# Fitting a minibinder to the small subunit of pimeloyl-CoA dehydrogenase

The chemical problem at this site is that greasy and charged groups share one largely helical surface. Methionines and leucines lie among acidic and basic side chains, and a binder has to cover the former while accommodating the latter. The target was the small subunit of pimeloyl-CoA dehydrogenase from Pseudomonadota, and the starting design was a 72-residue minibinder. Every structure and outcome here was predicted by computation, and no binding was measured.

Target sequence: MDFQLSEEQTLLADSVESWLQDKYDFERWRKLVKTDLGYAQENWKTMADLGWLAIPLPEEAGGLGGGAVDAMLLAERFGRHMVAEPYFSTVILGAGLIQAAGDDRQKAEWLPAIAEGKAKWAFAHAEHGSRFALNETRAKATKTGDGWTLSGKKIVVWDAASADKLIVLARSAGGDTDAKGLGLFVVDASGAGVARHDYRTVDNRRASDIQLDHAPVLAVLGDPANAMPAVEAVIDQAIAYMASEAVGAMAALHETTLAYAKTRKQFGRPIGDFQVIQHRLVDMMMQVESARSLALLSALKAAAEPKDRAKAAAAAKVQLGRSGRFVGQQAVQIHGGMGMTDELNVGHYMKRLMMLDTTFGNADFHQRRFAALSD

Starting binder: MSAREELVEKRLRFAPLMFEFWEELRLRRERRDDDDDDDDDEDFRELRERFVEVKREFRQFVAEFILRLLAS

Predicted complex (target, then binder):
């Protein structure tokens, strides 16, 4: 498989990195994640003005018509700088589900506002006890005349406190664990019957648990009883995005660790002079490059046939979990007692990599998924 | 050729073999539970030997790359 970035993709990547280096350094990040919002509205508006929210959206909806590879370029740079703005939840998940499952009217109504930075979305799917199994969904959609209401509980809804609308995975038919009978239902995030319990995750992101009590449904995306093909496609695309985000975080962590090794002295010389440290830095880079390779594969396969797409996504997720753990642990160990302090970026990168591992299934889950798809 | 350009070139050669080895190794480990297929074992051994050699070459490049960065 031969792959080269276009001239336009190279310019995009460089432009994104340049802005982040200038406006999104570690000290700025450290201050903004401590605010109540956890990110900066000014940054969100700037990302919209620079066209970054529009990149993966279709041209007919005000987007730039980019694909998974273009999103990968952003994801890597966002990971390098631990970008906290809700790009993943709004653009990758929200707009992704609208594109995959919405009709032409819904796309025309909602995608332009996302591209312009005027609307934020979140995807509510996880439930207590389901772990990573999407089919274990007990939230219920009940038909009420011409419409629907939702009742149930969702957990770890990324960026729900910032969202104008939630897309909720809920059961309209069948038993509580059936593979079929699930739909995608849109609700007002601040509407009747929607209660949030907001919190910070260990990596300084924002999530909520959501209690739904006969919440009115604003719209259904696609078939109310057969949403899983669209959901699985968007999750695999999200995995490709997360794999590149993890590569960015690991690469930055490796660079920080290398810089530390050049300046930290033990036994009268920089620790980078000792072969044991050199070997660890080499092994860390081998992990980064392995993860980068599979992240690229998953982006290239994002629009492939479902089996090929899913196998590439599973492989990328296994690799990012294993590589992220290795690179994170080595970086903290090499930094020694300072490695987990709030004042150094090292521990923050490690926590972000831990959270990326567990989002939409950890390495063990995707190893089993890959094996099942290979039969 | 700059160090960055050389890294990009080596990365592009490494990635396709990582894909092949990852899929083949995982398929054999997760599905196969017998030893009756000698032809598959030889093909897998040849793939593994190719991958080990390419990985060794890439690791040698990475080691030289890291040493240059530490010295600068």
């Amino acid at each position: 498989m031969d792959f080269q970035l276009s001239e336009e993709q190279t310019l995009l990547a460089d432009s994104v990195e340049s802005w982040l280096q200038d406006k999104y350094d570690f000290e700025r990040w450290r201050k903004l994640v401590k605010t109540d919002l956890g990110y900066a509205q000014e940054n969100w508006k700037t990302m919209a003005d620079l066209g970054w929210l529009a990149i993966p959206l279709p041209e007919e909806a005000g987007g730039l018509g980019g694909g998974a590879v273009d999103a990968m370029l952003l994801a890597e740079r966002f990971g390098r700088h631990m970008v906290a703005e809700p790009y993943f939840s709004t653009v990758i998940l929200g707009a992704g589900l609208i594109q995959a499952a919405g009709d032409d009217r819904q796309k025309a109504e909602w995608l332009p506002a996302i591209a312009e930075g005027k609307a934020k979305w979140a995807f509510a799917h996880a439930e207590h006890g389901s772990r990573f199994a999407l089919n274990e969904t007990r939230a219920k959609a009940t038909k009420t005349g011409d419409g629907w209401t939702l009742s149930g509980k969702k957990i770890v809804v990324w960026d729900a406190a910032s969202a104008d609308k939630l897309i909720v995975l809920a059961r309209s038919a069948g038993g509580d664990t059936d593979a079929k009978g699930l739909g995608l239902f849109v609700v007002d995030a601040s509407g009747a019957g929607v209660a949030r319990h907001d919190y910070r995750t260990v990596d300084n992101r924002r999530a909520s648990d959501i209690q739904l009590d006969h919440a009115p449904v604003l719209a259904v995306l696609g078939d109310p009883a057969n949403a899983m093909p669209a959901v699985e496609a968007v999750i695999d695309q999200a995995i490709a995005y997360m794999a590149s985000e993890a590569v960015g975080a690991m690469a930055a962590l490796h660079e920080t660790t290398l810089a530390y090794a050049k300046t930290r002295k033990q036994f009268g010389r920089p620790i980078g002079d000792f072969q044991v440290i050199q070997h660890r830095l080499v092994d860390m880079m081998m992990q980064v490059e392995s993860a980068r390779s599979l992240a690229l594969l998953s982006a290239l396969k994002a629009a492939a046939e479902p089996k090929d797409r899913a196998k590439a996504a599973a492989a990328a997720k296994v690799q990012l979990g294993r590589s992220g753990r290795f690179v994170g642990q080595q970086a903290v160990q090499i930094h020694g007692g300072m490695g987990m302090t709030d004042e150094l970026n090292v521990g923050h990168y490690m926590k972000r990599l831990m959270m990326l591992d567990t989002t939409f299934g950890n390495a063990d889950f995707h190893q089993r998924r890959f094996a099942a798809l290979s039969d | 050729m700059s160090a960055r350009e050389e890294l990009v070139e080596k990365r592009l050669r490494f990635a396709p073999l990582m894909f092949e080895f990852w899929e083949e190794l995982r398929l054999r480990r997760e599905r196969r539970d017998d030893d009756d297929d000698d032809d598959d074992d030889e093909d897998f051994r040849e793939l593994r030997e190719r991958f080990v050699e390419v990985k060794r070459e890439f690791r040698q490049f990475v080691a030289e790359f890291i040493l240059r960065l530490l010295a600068s």

In the starting model, the binder's first helix ran past the target's Glu289, Ser293 and Leu294 toward Phe370. Its second helix covered the target's Met286, Met285, Val282 and Leu258. Each step altered the best binder found up to then, which I call the working design. All changes refer to binder positions.

## Step 1: E9R/R26E

Against the target, the E9R/R26E variant was predicted to perform better than the starting design. Arg26, on the binder's first helix, had lain against the target's Gln367 and Phe370, with its positive charge near the target's Arg322. Glu26 formed a salt bridge with that arginine and a hydrogen bond to Gln367. Binder position 9 had no lasting contact before or after, so trading repulsion for attraction at 26 is the likelier explanation, although it was not tested alone. Both changes were carried forward.

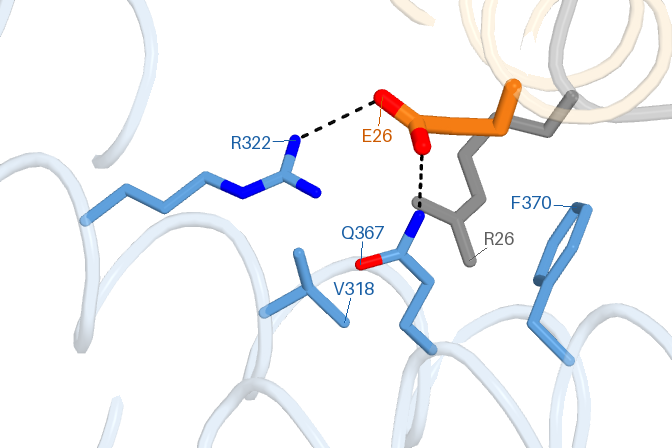
R26E beside the target's Val318, Arg322, Gln367 and Phe370, with the old side chain in gray, the new one in orange and target residues in blue. The close-ups each come from a single predicted structure, whose polar contacts are dashed; only those that persist from model to model count as bonds in the text.

## Step 2: M18R

Introducing M18R gave looser predicted binding. The binder's Met18, midway along the first helix, had rested on the target's Ser290, Ser293 and Leu294. Arginine kept only Ser290 of these and reached to Gln319 for a hydrogen bond, while the binder's Trp22 also lost touch with Leu294. The new bond apparently did not repay the lost packing, and Met18 stayed.

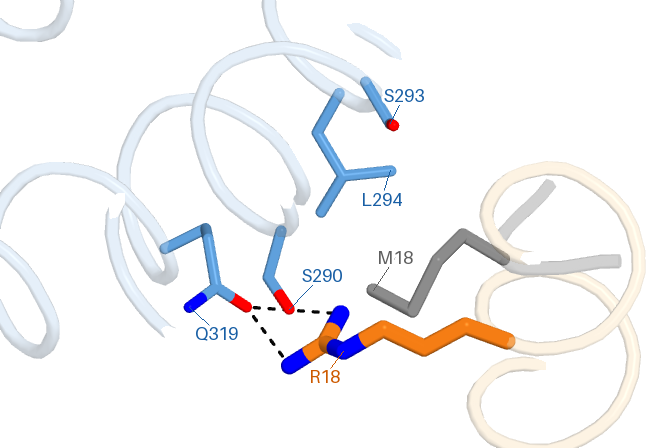
M18R with the target's Ser290, Ser293, Leu294 and Gln319.

## Step 3: R29K/V62A/F65I

Per the model, R29K/V62A/F65I probably lowered affinity for the target. Lysine at binder position 29 left a positive charge near the target's Arg322, as before. On the second helix, Val62 had touched the target's Val282, Met285 and Met286, whereas alanine reached only Met285. Ile65 merely grazed that same methionine, against which Phe65 had sat. Thinner cover over Met285 might explain the result, but this step could not separate the changes, and none was kept.

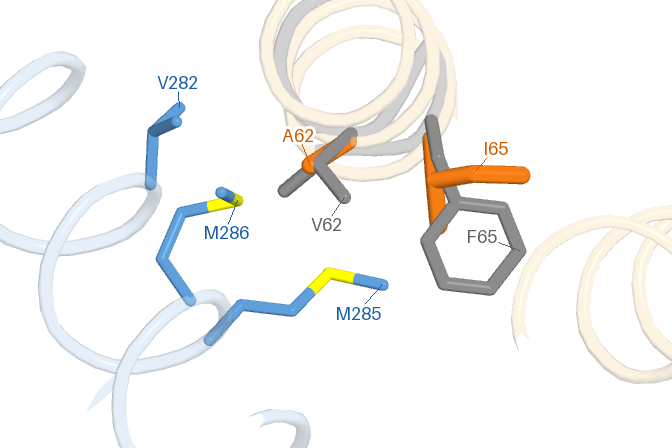
V62A and F65I with the target's Val282, Met285 and Met286.

## Step 4: F14M/E30N/L70Y

The F14M/E30N/L70Y variant was predicted to bind far less tightly than the working design. The model could not place it reliably, so there were no new contacts to interpret. Previously, the binder's Phe14 had brushed the target's Glu289, Ser290 and Ser293, Glu30 had met Ala371, and Leu70 had nestled among Leu258, Gly272 and Leu281. Tyrosine may have been too bulky for that last niche, though either of the other changes could have contributed. The variant was dropped.

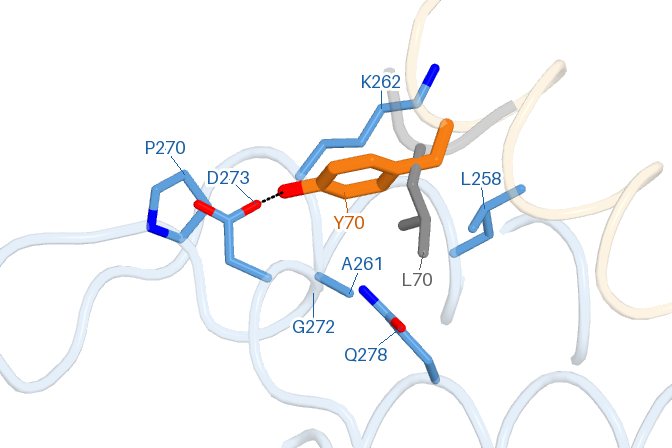
L70Y with the target's Leu258, Ala261, Lys262, Pro270, Gly272, Asp273 and Gln278.

## Step 5: W22S/K55A

W22S/K55A made predicted binding weaker. The binder's Trp22 had spread its ring across the target's Leu294, Ala315, Val318 and Phe370 and hydrogen-bonded to Gln319. Serine retained only Leu294. On the second helix, Ala55 scarcely reached the target's Met286, which Lys55 had touched. I suspect the missing indole mattered more, since it buried a broad nonpolar patch, but the pair was tested and discarded together.

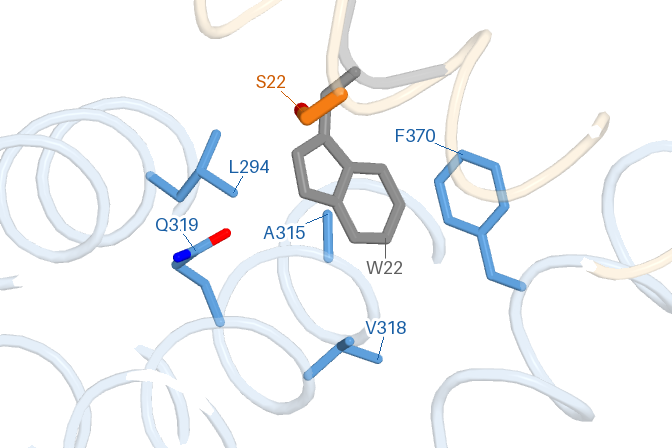
W22S with the target's Leu294, Ala315, Val318, Gln319 and Phe370.

## Step 6: V62E/F65L

The V62E/F65L variant performed far worse than the working design in the prediction, and no trustworthy binding arrangement emerged. Both binder positions had faced the target's Met285, with Val62 also against Val282 and Met286. Burying a carboxylate among those side chains would be costly, and leucine offers less surface than phenylalanine. Either might have hurt, and neither was retained.

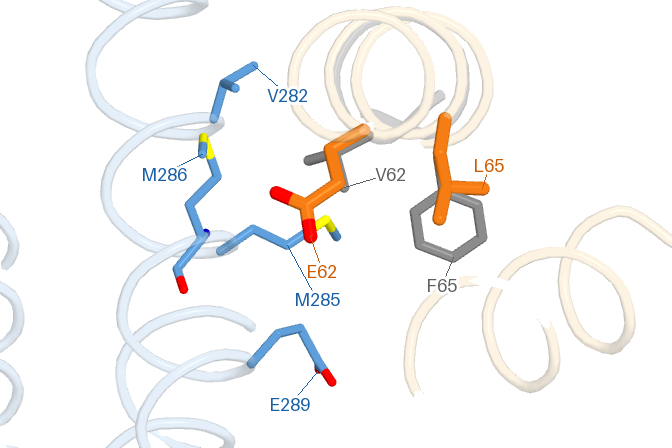
V62E and F65L with the target's Val282, Met285, Met286 and Glu289.

## Step 7: V62T/L67M

With V62T/L67M, the model pointed to much looser binding. Yet the binder's Thr62 still touched the target's Val282, Met285 and Met286, and Met67 met Gln278 just as Leu67 had. The contacts therefore did not explain the drop. One possibility is that threonine, although shaped like valine, put a hydroxyl into nonpolar surroundings. The working design stood.

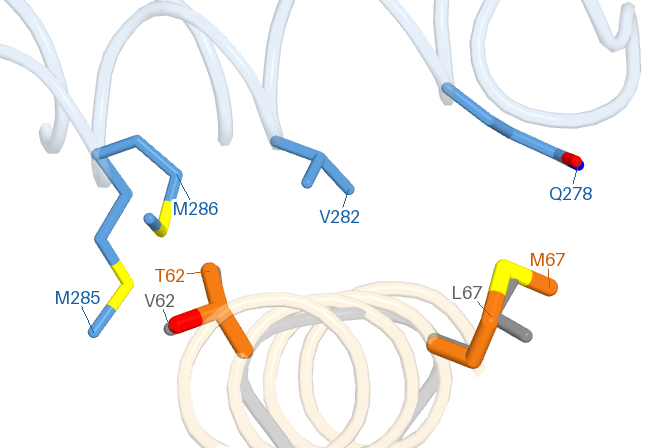
V62T and L67M with the target's Gln278, Val282, Met285 and Met286.

## Step 8: R11W

According to the model, R11W left affinity about the same. Arg11, on the binder's first helix, had formed a salt bridge with the target's Glu289 while lying against the similarly charged Arg292. Tryptophan gave up both the attraction and the repulsion and settled on Met286 and Glu289. The binder shifted as well: its Leu12 gained the target's Ser293 and Leu296, while its Leu7 lost Met285. Gains and losses seem to have cancelled, and Arg11 remained.

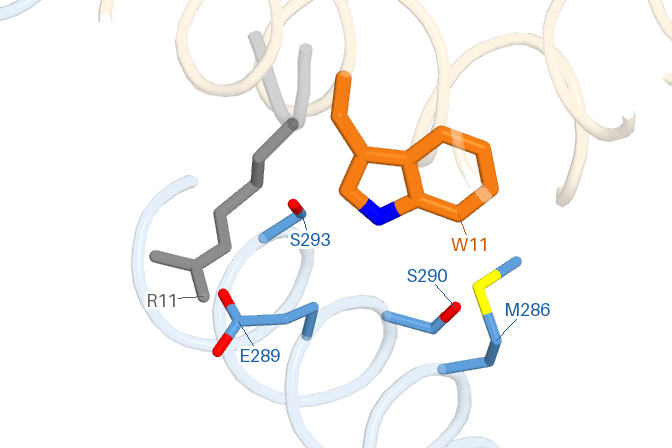
R11W with the target's Met286, Glu289, Ser290 and Ser293, the old binder superimposed on the new pose.

## Step 9: F19M/L70Q

The complex with the F19M/L70Q variant was expected to be far weaker, and its geometry was too uncertain to read. The binder's Phe19 had contacted the target's Met1, Ser293 and Leu297. Glutamine at binder position 70 offered a polar amide to the niche by the target's Leu258 and Leu281. As in step 4, losing Leu70 coincided with a severe setback, suggesting that leucine suited the spot, though it was never replaced alone. Both changes were set aside.

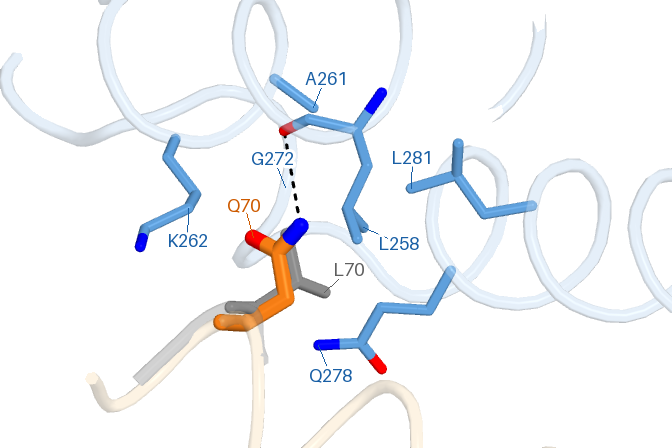
L70Q with the target's Leu258, Ala261, Lys262, Gly272, Gln278 and Leu281.

## Step 10: R11D/L12M/E26V

R11D/L12M/E26V made modelled binding much weaker. The binder's Asp11 hydrogen-bonded to the target's Ser293 but put a negative charge beside Glu289, formerly a salt-bridge partner. Val26 touched the target's Phe370 but gave up the bonds to Arg322 and Gln367. Met12 lay against the target's Phe3 and Leu296, where Leu12 had only skimmed Phe3. The electrostatic losses plausibly outweighed this extra packing, and the variant was not kept.

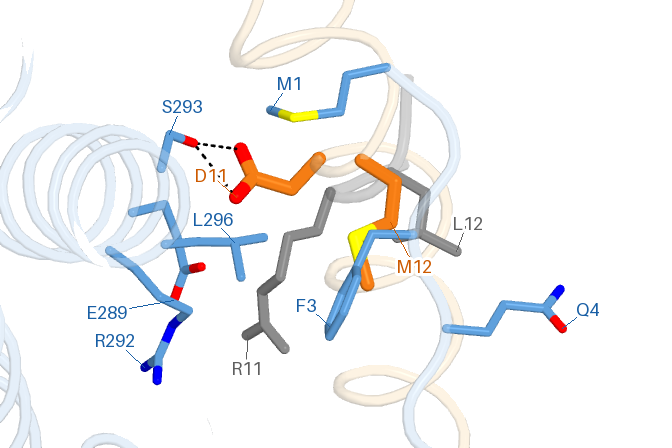
R11D and L12M with the target's Met1, Phe3, Gln4, Glu289, Arg292, Ser293 and Leu296.

## Step 11: V62A

On its own, V62A was predicted to perform better than the working design. As in step 3, the binder's alanine kept the target's Met285 and let go of Val282 and Met286. Elsewhere, the binder's Ile66 gained the target's Leu281, Leu12 gained Phe3 and Arg11 added packing against Glu289, while Leu27 and Lys55 lost contacts. A small, nonpolar, helix-favoring residue may have let the binder seat more comfortably. The result also implicated R29K, F65I or both in the setback of step 3. Ala62 was carried forward.

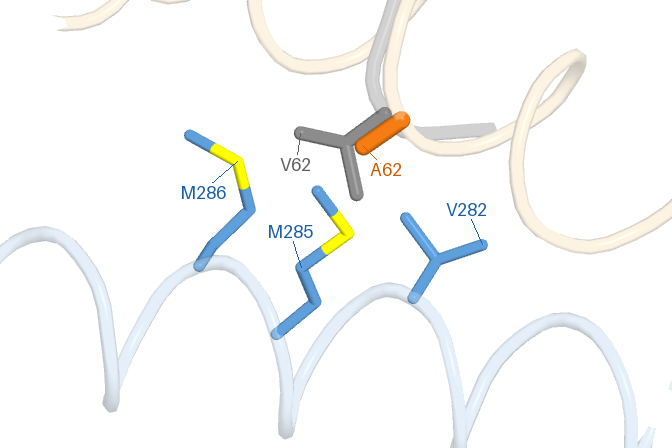
V62A with the target's Val282, Met285 and Met286.

## Step 12: F14H

Introducing F14H led to far looser predicted binding. The binder's Phe14 had only light contact with the target's Glu289, Ser290 and Ser293, and histidine still brushed the serines. Farther off, the binder's Met18 lost the target's Ser293 and Ile66 lost Leu258. Such modest differences hardly explained so large an effect. The phenyl ring may have supported the binder's own fold or its seating, and it stayed.

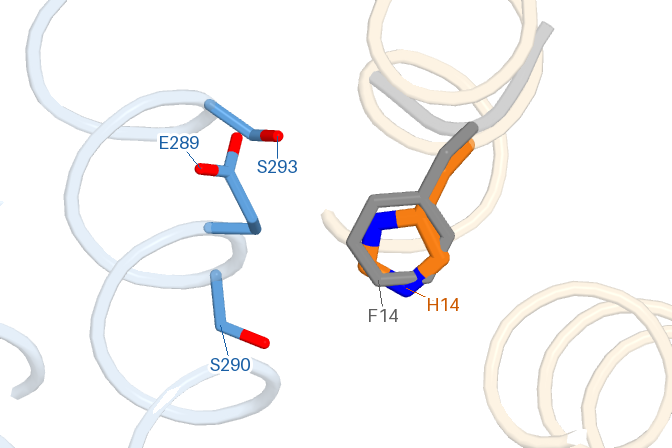
F14H with the target's Glu289, Ser290 and Ser293.

## Step 13: M18H/R59M/I66Y

Per the model, M18H/R59M/I66Y probably lowered affinity sharply, leaving no dependable picture of the complex. The binder's Met18 had been touching the target's Ser290 and Ser293. Arg59 had lain across the target's Val282 and Met286 and paired with Asp283, a salt bridge methionine cannot make. Ile66 had fitted among the target's Leu258, Leu281, Val282 and Met285, where tyrosine might be crowded. The changes could not be weighed separately, and all were dropped.

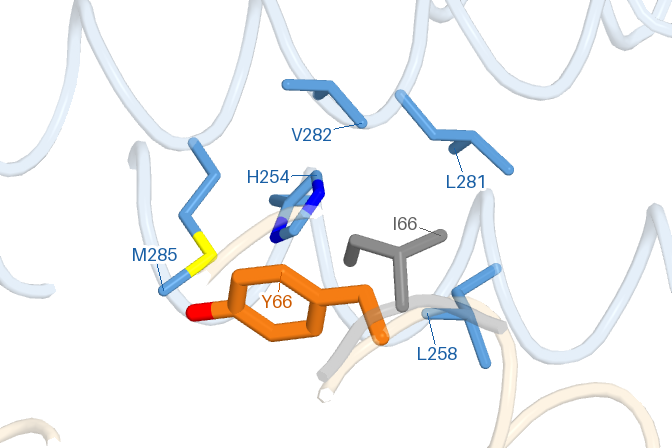
I66Y with the target's His254, Leu258, Leu281, Val282 and Met285, the variant superimposed on the earlier design's pose.

## Step 14: M18H/F19V/E30K

The M18H/F19V/E30K variant was computed to bind more tightly than the working design. Like methionine, the binder's His18 touched the target's Ser290, but it also reached Leu294 and hydrogen-bonded to Ser293. Val19 kept the phenylalanine's contacts with the target's Leu294 and Leu297 and added Phe3 and Ser293. Position 30 stayed peripheral, with lysine glancing off the target's Ala371, Ser374 and Asp375. The binder's Glu23 lost a salt bridge to the target's Lys311.

A closer fit around the target's Ser293 is a reasonable reading, though no single change can take the credit. Since His18 was tolerated here, R59M or I66Y became the likelier trouble in step 13. All three new residues were carried forward.

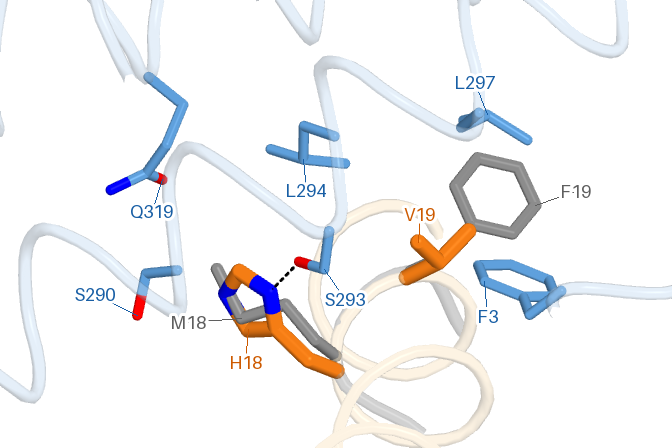
F19V and M18H with the target's Phe3, Ser290, Ser293, Leu294, Leu297 and Gln319.

## Step 15: F14L/P16I

F14L/P16I made predicted binding far weaker. The binder's Phe14 had by now settled against the target's Glu289, which leucine only grazed. Pro16 had touched the target's Phe3, whereas isoleucine met Met1 instead. The binder's Leu12 and Ala15 also lost contacts with the target's N-terminal segment, and His18 lost its hydrogen bond to Ser293. Replacing proline may have reshaped the first helix, but step 12 showed that position 14 was sensitive by itself. Neither change was kept.

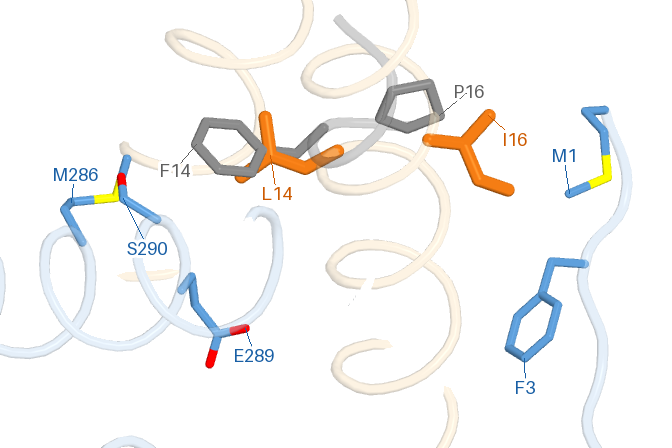
F14L and P16I with the target's Met1, Phe3, Met286, Glu289 and Ser290.

## The final design

The best design came from step 14 and carried E9R/M18H/F19V/R26E/E30K/V62A. It was predicted to bind far better than the start, with a confidently modelled interface.

Final binder: MSAREELVRKRLRFAPLHVEFWEELELRRKRRDDDDDDDDDEDFRELRERFVEVKREFRQFAAEFILRLLAS

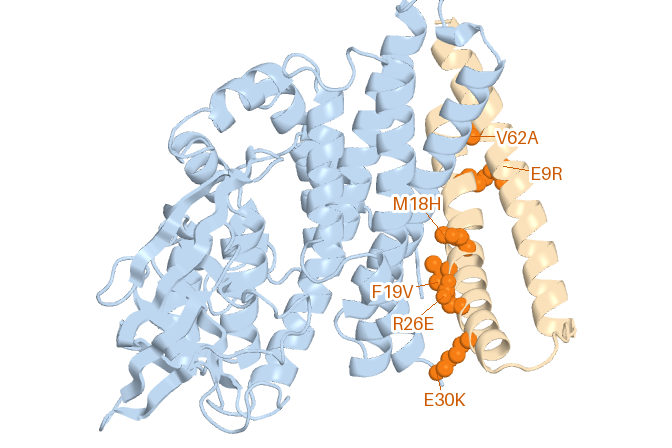
The whole final complex, with the target in pale blue, the binder in pale orange and side chains that differ from the start as orange spheres.

## What this target wants from a binder

Along the binder's first helix, the predictions favor a large aromatic at 22 over the target's Leu294, Ala315, Val318 and Phe370, and an acid at 26 facing the target's Arg322. Histidine at 18 with valine at 19 suited the surface around the target's Ser293, while arginine at 18 did not. Phenylalanine is favored at 14 despite its sparse contacts, since every variant lacking it fared far worse. Position 11 accepted arginine or tryptophan, but an acid there would confront the target's Glu289.

Along the second helix, the predictions favor nonpolar cover from the target's Met286 to Leu258, supplied by the binder's Phe58, Phe65, Ile66, Leu69 and Leu70, with Arg59 paired to the target's Asp283. Position 62 did best with a small alanine. Polar side chains at 62 or 70 and tyrosine at 66 or 70 look worth avoiding, although those warnings rest on combined changes.